The target is pol4, a DNA polymerase type-X family protein from Schizosaccharomyces pombe.

Target sequence: MKILASSTNYVLHNRLSNSQYEDARSKIVNFGGEFTNDAAKADYIFVNYSQINRVRRELRTIGTPLETCVSCKLIVKIDWLNEPKESLTPGNPYVIWH

Starting antibody Fv, numbered sequentially along each chain: VH: QVQLQQWGAGLLKPSETLSLTCAVYGGSFSDYYWSWIRQPPGKGLEWIGEIDHSGNTNYNPSLKSRVTISVETSKNQFSLKLSSVTAADTAVYYCARLDYTWDYFDYWGRGTLVTVSS VL: DIEMTQSPDSLAVSLGERATINCRSSQSVLYSSDNKNYLAWYQQNPGQPPKLLIYWASTRESGVPDRFSGSGSGTDFTLTISSLQAEDVAVYYCQQYYSTPLTFGQGTKVEIK

Folding the sequences together gives this model.
Amino acid sequence: MKILASSTNYVLHNRLSNSQYEDARSKIVNFGGEFTNDAAKADYIFVNYSQINRVRRELRTIGTPLETCVSCKLIVKIDWLNEPKESLTPGNPYVIWH
Amino acid sequence: QVQLQQWGAGLLKPSETLSLTCAVYGGSFSDYYWSWIRQPPGKGLEWIGEIDHSGNTNYNPSLKSRVTISVETSKNQFSLKLSSVTAADTAVYYCARLDYTWDYFDYWGRGTLVTVSS
Amino acid sequence: DIEMTQSPDSLAVSLGERATINCRSSQSVLYSSDNKNYLAWYQQNPGQPPKLLIYWASTRESGVPDRFSGSGSGTDFTLTISSLQAEDVAVYYCQQYYSTPLTFGQGTKVEIK
């Protein structure tokens, strides 16, 4: 069973180069996840931020405030995609919001 | 007490690249986000973008195609390059520190006037 | 983008009198999740860099005199200098930090009448 099986995933572009963004997208697919361009539809949102307040700022910027992302289960630091040893659960060290 | 010192060339010709550097003294470089902000003569302030100590950037979309902000963490320095300048890029350019948590600016450099000749 | 509009562009106030500066945002900067107004005020004295005065619309930065106060909510905000001093001659800017790009008002120049 792939570690992102049955998940819909969004990557916040902010603080990523185009190559970093595409690398993250490829890793999500390789791990069995579906990619979405609509944060409001995602189960997981991957971010290059350590602070939830700045993620909230950027979600407001793109018109999908966190409160409207009804499907979102976790906001996760993008570095998890480099070392996905543990399943994404609220207790995972890379999770900054659940 | 945190101090931001900035320098760079103040007179450019159209199509040249603006290049400014900001050095940070008296505080943690790695704990904060750093920004460039500009002010055309007699006009309001415009946020250009931000960078962290790892080199991760976030730019104002209006300038994104021409802006590069870089960091030299070992020197506690960050820099601005703005390519293909025109007279519209004439402004005082400031470096500034974002608050540890929120997106207002608690320390500013003195500013550098950059004039692009017509 | 959230546009920030200040009024007036300039004002002249006698020493010891009240100065009032208004700032309007094109969208609310009040975030319902934490009920805070994401608005700051800055002072820029002649020949000096800008200096943070107020954040969260009404919270005074450390070292800022009591004569500076901020008020308002949502889209309409006010900076008040209750008794203008000579050192208060400056341009004042509001700034929203609700969303990016971070945006500033065009500034209000305060002079002594």

All structures and binding outcomes here are computational estimates, and none has been measured.

Problem: The starting design is the first template. What happens on changing VL threonine 100 to histidine, in CDR-L3?

Solution: The replacement is predicted to be very harmful, so the template stays. VL Thr100 packs against target Arg57 and Glu58 and hydrogen-bonds to Glu58 and Thr61. Histidine adds a bond to Arg57 but loses the Glu58 packing and the side-chain bond to Thr61. VH also loses polar contacts, including its Glu50 salt bridge to target Arg57, suggesting that the larger ring disturbs a close fit.

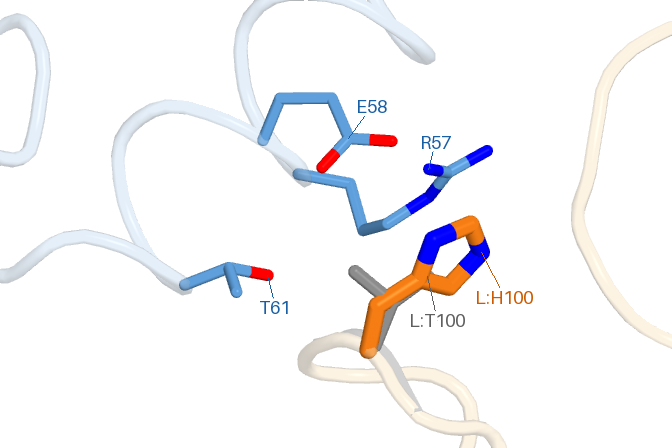
VL threonine 100 to histidine beside target Arg57, Glu58 and Thr61, with the old side chain gray, the new one orange and the target blue. Only one of the repeated predictions is pictured each time, with dashes for its possible hydrogen bonds; the discussion ignores those that don't recur across predictions.

Problem: What about VH aspartate 52 to glutamate with VH asparagine 56 to alanine, both in CDR-H2?

Solution: The pair is predicted to be harmless but brings no gain, and is dropped. Glutamate preserves the salt bridge to target Arg15. Alanine still rests against that arginine while giving up a hydrogen bond to target Asn48, which may therefore be dispensable.

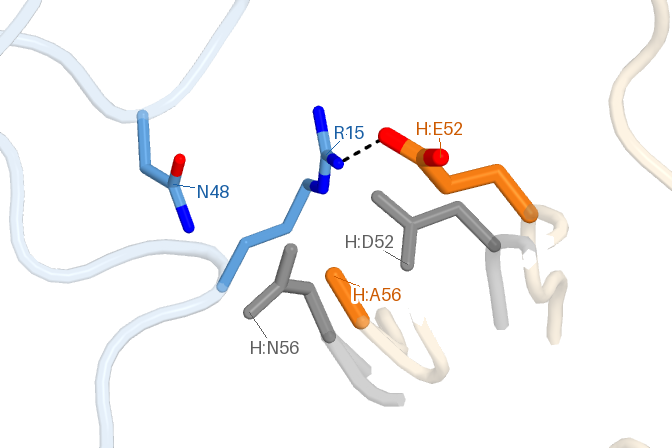
VH aspartate 52 to glutamate and asparagine 56 to alanine, with target Arg15 and Asn48.

Problem: How does the same loop take VH asparagine 56 to serine and VH asparagine 58 to glutamine?

Solution: This round is predicted to be slightly helpful and becomes the template. Serine keeps the old contacts and adds a backbone hydrogen bond to target Arg15. The longer glutamine leaves target Asn14, retains Glu58 and bonds to Tyr49 and Arg57. Either replacement could supply the gain.

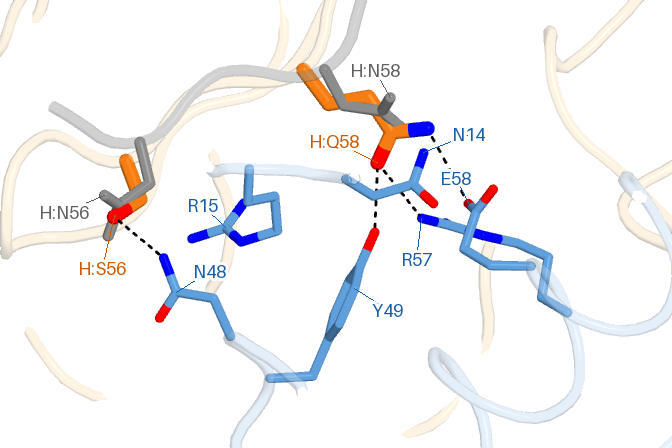
VH asparagine 56 to serine and asparagine 58 to glutamine, with target Asn14, Arg15, Tyr49, Arg57 and Glu58.

Problem: What follows from VH serine 56 to threonine, VH glutamine 58 to asparagine and, in CDR-L3, VL serine 99 to threonine?

Solution: Together they are predicted to be harmful, and none is kept. VH Thr56 loses the bond to target Asn48, and VH Asn58 trades bonds to target Tyr49, Arg57 and Glu58 for Asn14. These losses may outweigh the new packing of VL Thr99 against target Arg60.

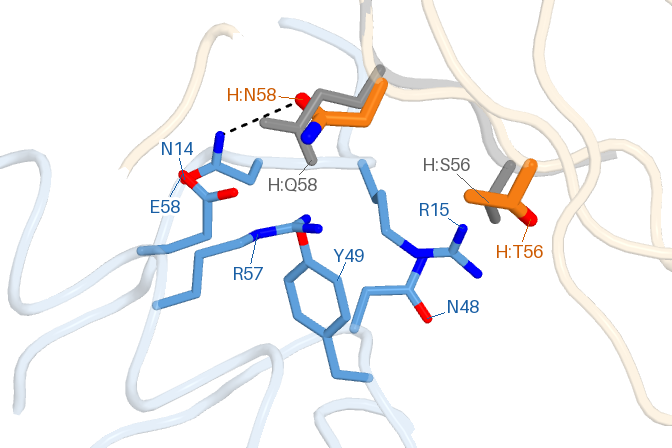
VH serine 56 to threonine and glutamine 58 to asparagine, with target Asn14, Asn48, Tyr49, Arg57 and Glu58.

Problem: What if VH glutamine 58 to asparagine comes with VH serine 35 to threonine, in CDR-H1?

Solution: The prediction is that this is probably harmful, so the template stands. Neither residue at VH 35 makes steady contact with pol4. The shorter amide at VH 58 bonds to target Asn14 and Glu58 but misses Tyr49 and Arg57, a possible cost that cannot be separated from an indirect effect of VH Thr35.

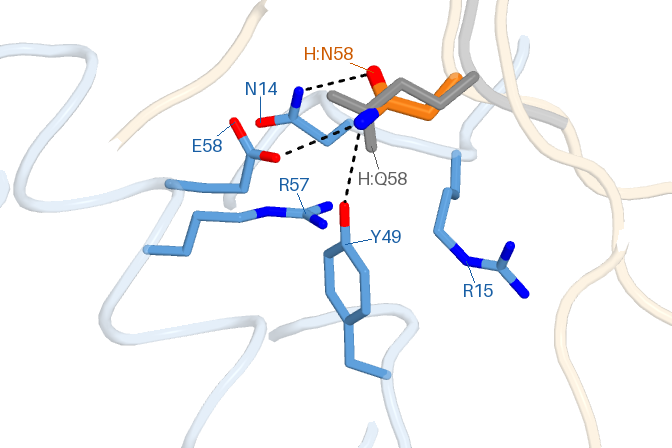
VH glutamine 58 to asparagine, with target Asn14, Tyr49, Arg57 and Glu58.

Problem: How does VL serine 99 to threonine fare alone?

Solution: It is predicted to be helpful and joins the template. Serine lies against target Thr61, while threonine also reaches Arg60. Its extra methyl group plausibly improves the fit to this helix, which points to the VH replacements as the trouble in the fourth round.

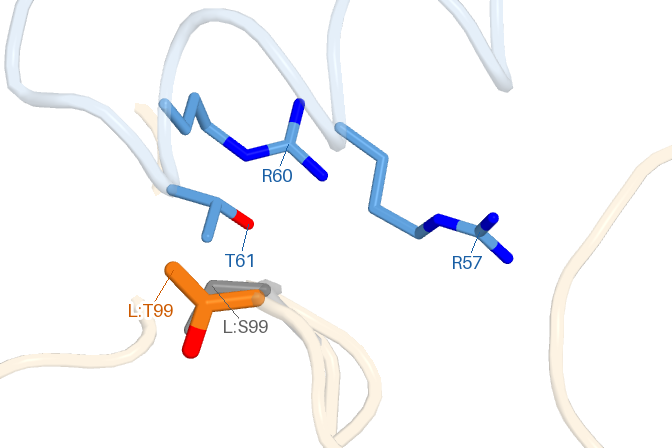
VL serine 99 to threonine, with target Arg57, Arg60 and Thr61.

Problem: What comes of VL threonine 99 to isoleucine, with VH aspartate 31 to asparagine in CDR-H1 and VL serine 32 to threonine in CDR-L1?

Solution: The set is predicted to be neutral and is not adopted. VH 31 and VL 32 have no lasting target contact. Isoleucine covers target Arg60 and Thr61 as threonine does, but neighboring VL Thr100 loses its packing against target Glu58 and a bond to Thr61. Extra bulk seems to buy nothing.

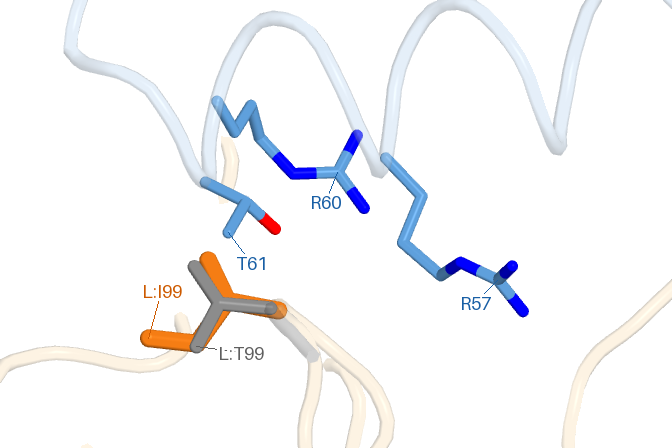
VL threonine 99 to isoleucine, with target Arg57, Arg60 and Thr61.

Problem: What about VH aspartate 31 to threonine, VH serine 56 to glycine and VH glutamine 58 to asparagine?

Solution: These are predicted to be harmless, without improving on the template, which stays. VH 31 still makes no steady contact. Glycine only grazes target Arg15 and loses Asn48, while VH Asn58 again bonds to target Asn14 and Glu58. A VH Glu50 salt bridge to target Arg15 disappears, but VH Thr57 gains a backbone bond to that arginine, perhaps compensating.

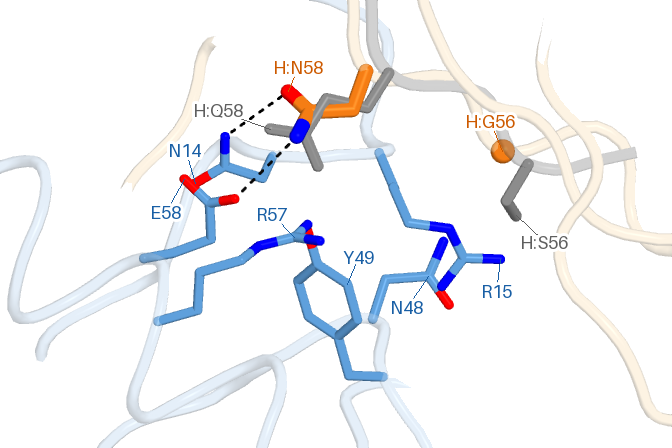
VH serine 56 to glycine and glutamine 58 to asparagine, with target Asn14, Arg15, Asn48 and Glu58.

Problem: What is the effect of VH aspartate 52 to tryptophan, VH serine 56 to aspartate and, in CDR-L3, VL tyrosine 98 to aspartate?

Solution: The combination is predicted to be very harmful and is discarded. The antibody adopts a different pose, with VH 52 and 56 leaving target Arg15 for Glu67 and Trp97, respectively. VL 98 leaves target Arg60 and forms salt bridges with Arg54 and Arg57. Removing both an acidic partner for Arg15 and a ring against Arg60 may undo the original arrangement, though no single replacement can be blamed.

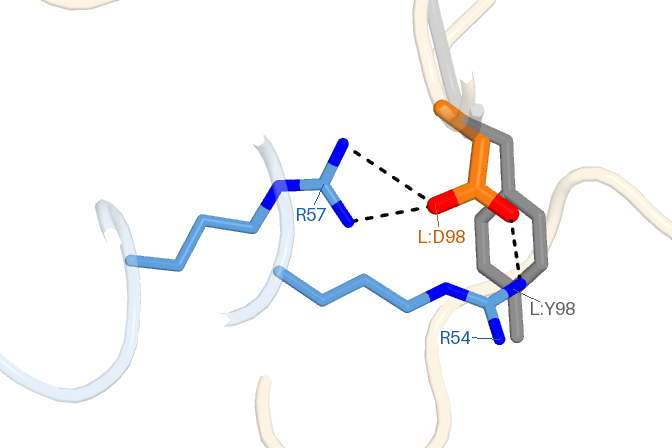
VL tyrosine 98 to aspartate near target Arg54 and Arg57, with the old binder laid onto the new pose.

Problem: Within VH, how do aspartate 31 to asparagine, serine 54 to threonine, serine 56 to alanine and glutamine 58 to asparagine fare together?

Solution: They are predicted to be helpful, and all enter the template. VH Asn31 has no steady target contact, while VH Thr54, in CDR-H2, now brushes target Arg15. VH Ala56 keeps the packing and backbone bond to target Arg15 but loses Asn48, and VH Asn58 bonds to target Asn14 and Glu58. VH Thr101 gains a backbone bond to target Asn53, while VH Glu50 loses its bridge to Arg15. These mixed changes do not clearly explain the gain.

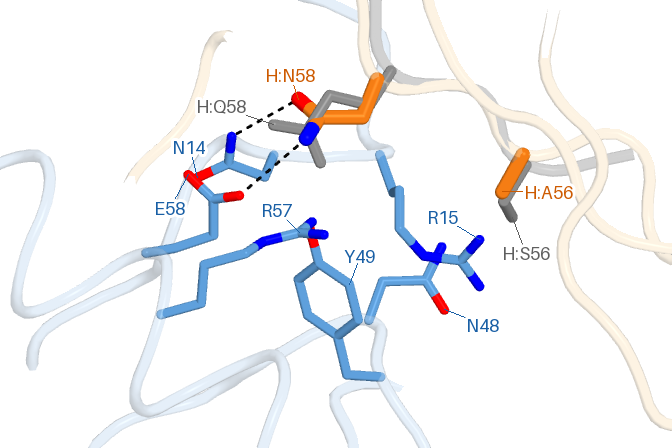
VH serine 56 to alanine and glutamine 58 to asparagine, with target Asn14, Arg15, Asn48 and Glu58.

Problem: What happens with VH threonine 54 to serine and, in CDR-H3, VH threonine 101 to alanine?

Solution: A slightly harmful effect is predicted, so both threonines stay. The light touch of VH 54 on target Arg15 and the backbone bond from VH 101 to target Asn53 both persist, leaving the decline unexplained.

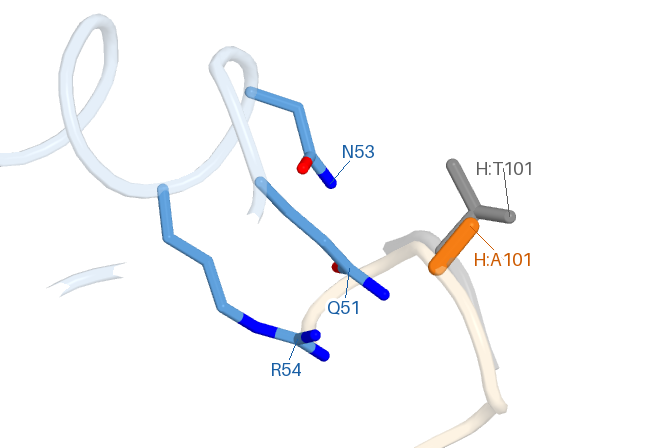
VH threonine 101 to alanine, with target Gln51, Asn53 and Arg54.

Problem: What if VH threonine 54 to serine accompanies VL serine 33 to proline, in CDR-L1?

Solution: This is predicted to be harmless, and the template is unchanged. VH Ser54 still grazes target Arg15. Proline packs against target Glu67 but lacks serine's hydrogen bond to it, suggesting that the bond contributes little.

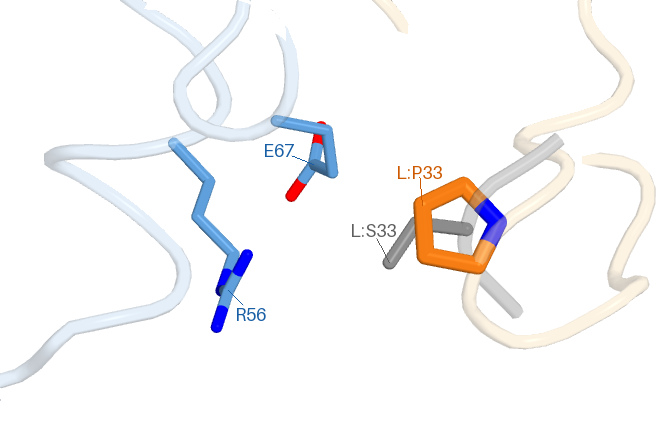
VL serine 33 to proline, with target Arg56 and Glu67.

Problem: How about VH aspartate 52 to glutamate with VH threonine 54 to serine?

Solution: The pair is predicted to be harmful and is set aside. Glutamate keeps the salt bridge to target Arg15 and adds packing, and serine still brushes that residue, but VH Thr101 loses its backbone bond to target Asn53. Each replacement also appears in a harmless round, so the cost may depend on their combination or surroundings.

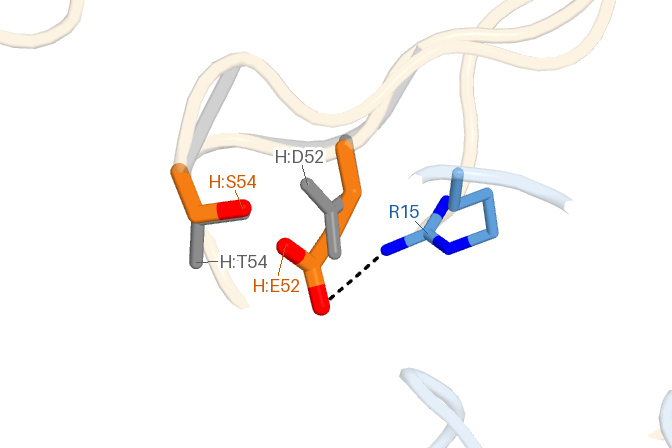
VH aspartate 52 to glutamate and threonine 54 to serine, with target Arg15.

Problem: What results from VH threonine 54 to serine with VL serine 33 to alanine?

Solution: The round is predicted to be neutral, and the template stays. VH Ser54 keeps its faint contact with target Arg15, and alanine packs against target Glu67 without the hydrogen bond. VH Glu50 comes near the like-charged target Glu58, and VH Thr101 again loses its bond to target Asn53, so that loss alone is unlikely to explain the previous round.

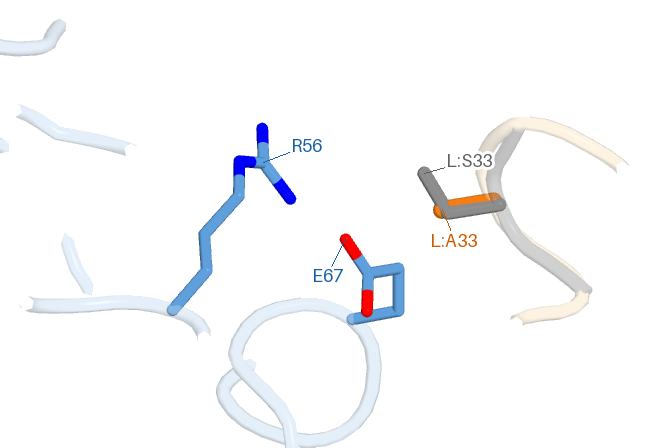
VL serine 33 to alanine, with target Arg56 and Glu67.

The best design differs from the start by VH Asn31, Thr54 and Ala56 and VL Thr99. It is predicted to bind far better, with a confidently modelled interface.

Final design: VH: QVQLQQWGAGLLKPSETLSLTCAVYGGSFSNYYWSWIRQPPGKGLEWIGEIDHTGATNYNPSLKSRVTISVETSKNQFSLKLSSVTAADTAVYYCARLDYTWDYFDYWGRGTLVTVSS VL: DIEMTQSPDSLAVSLGERATINCRSSQSVLYSSDNKNYLAWYQQNPGQPPKLLIYWASTRESGVPDRFSGSGSGTDFTLTISSLQAEDVAVYYCQQYYTTPLTFGQGTKVEIK

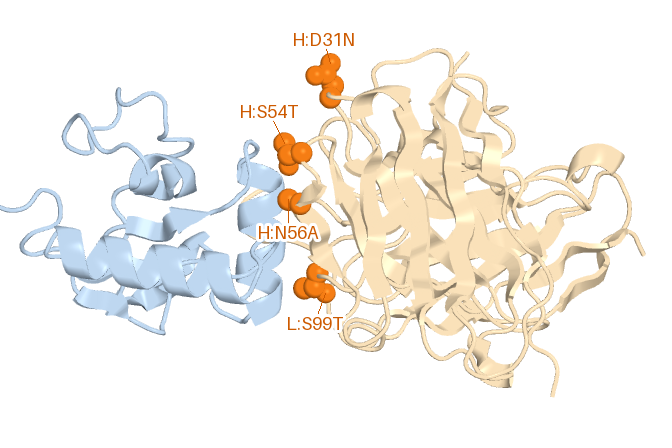
The final complex, with pol4 pale blue, the antibody pale orange and side chains that differ from the start as orange spheres.

The predictions favor a binder that meets this arginine-rich surface with acids and aromatic rings. VH Asp52 pairs with target Arg15, VH Glu50 with target Arg57, and VH Asp103 with target Arg54 and Arg57. VH Tyr33 packs against target Arg15, Tyr49 and Arg54, and VL Tyr31 and Tyr98 against target Arg60, while CDR-H3 makes backbone bonds to target Gln51, Asn53 and Arg54.

Around these, compact side chains are favored: threonine at VL 99 and 100, a small residue at VH 56, and an amide at VH 58 within reach of target Glu58. VL 33 appears tolerant. The predictions argue against histidine at VL 100, against pairing VH Glu52 with Ser54 in the final design, and against replacing the partners of target Arg15 and Arg60 with very different chemistry all at once.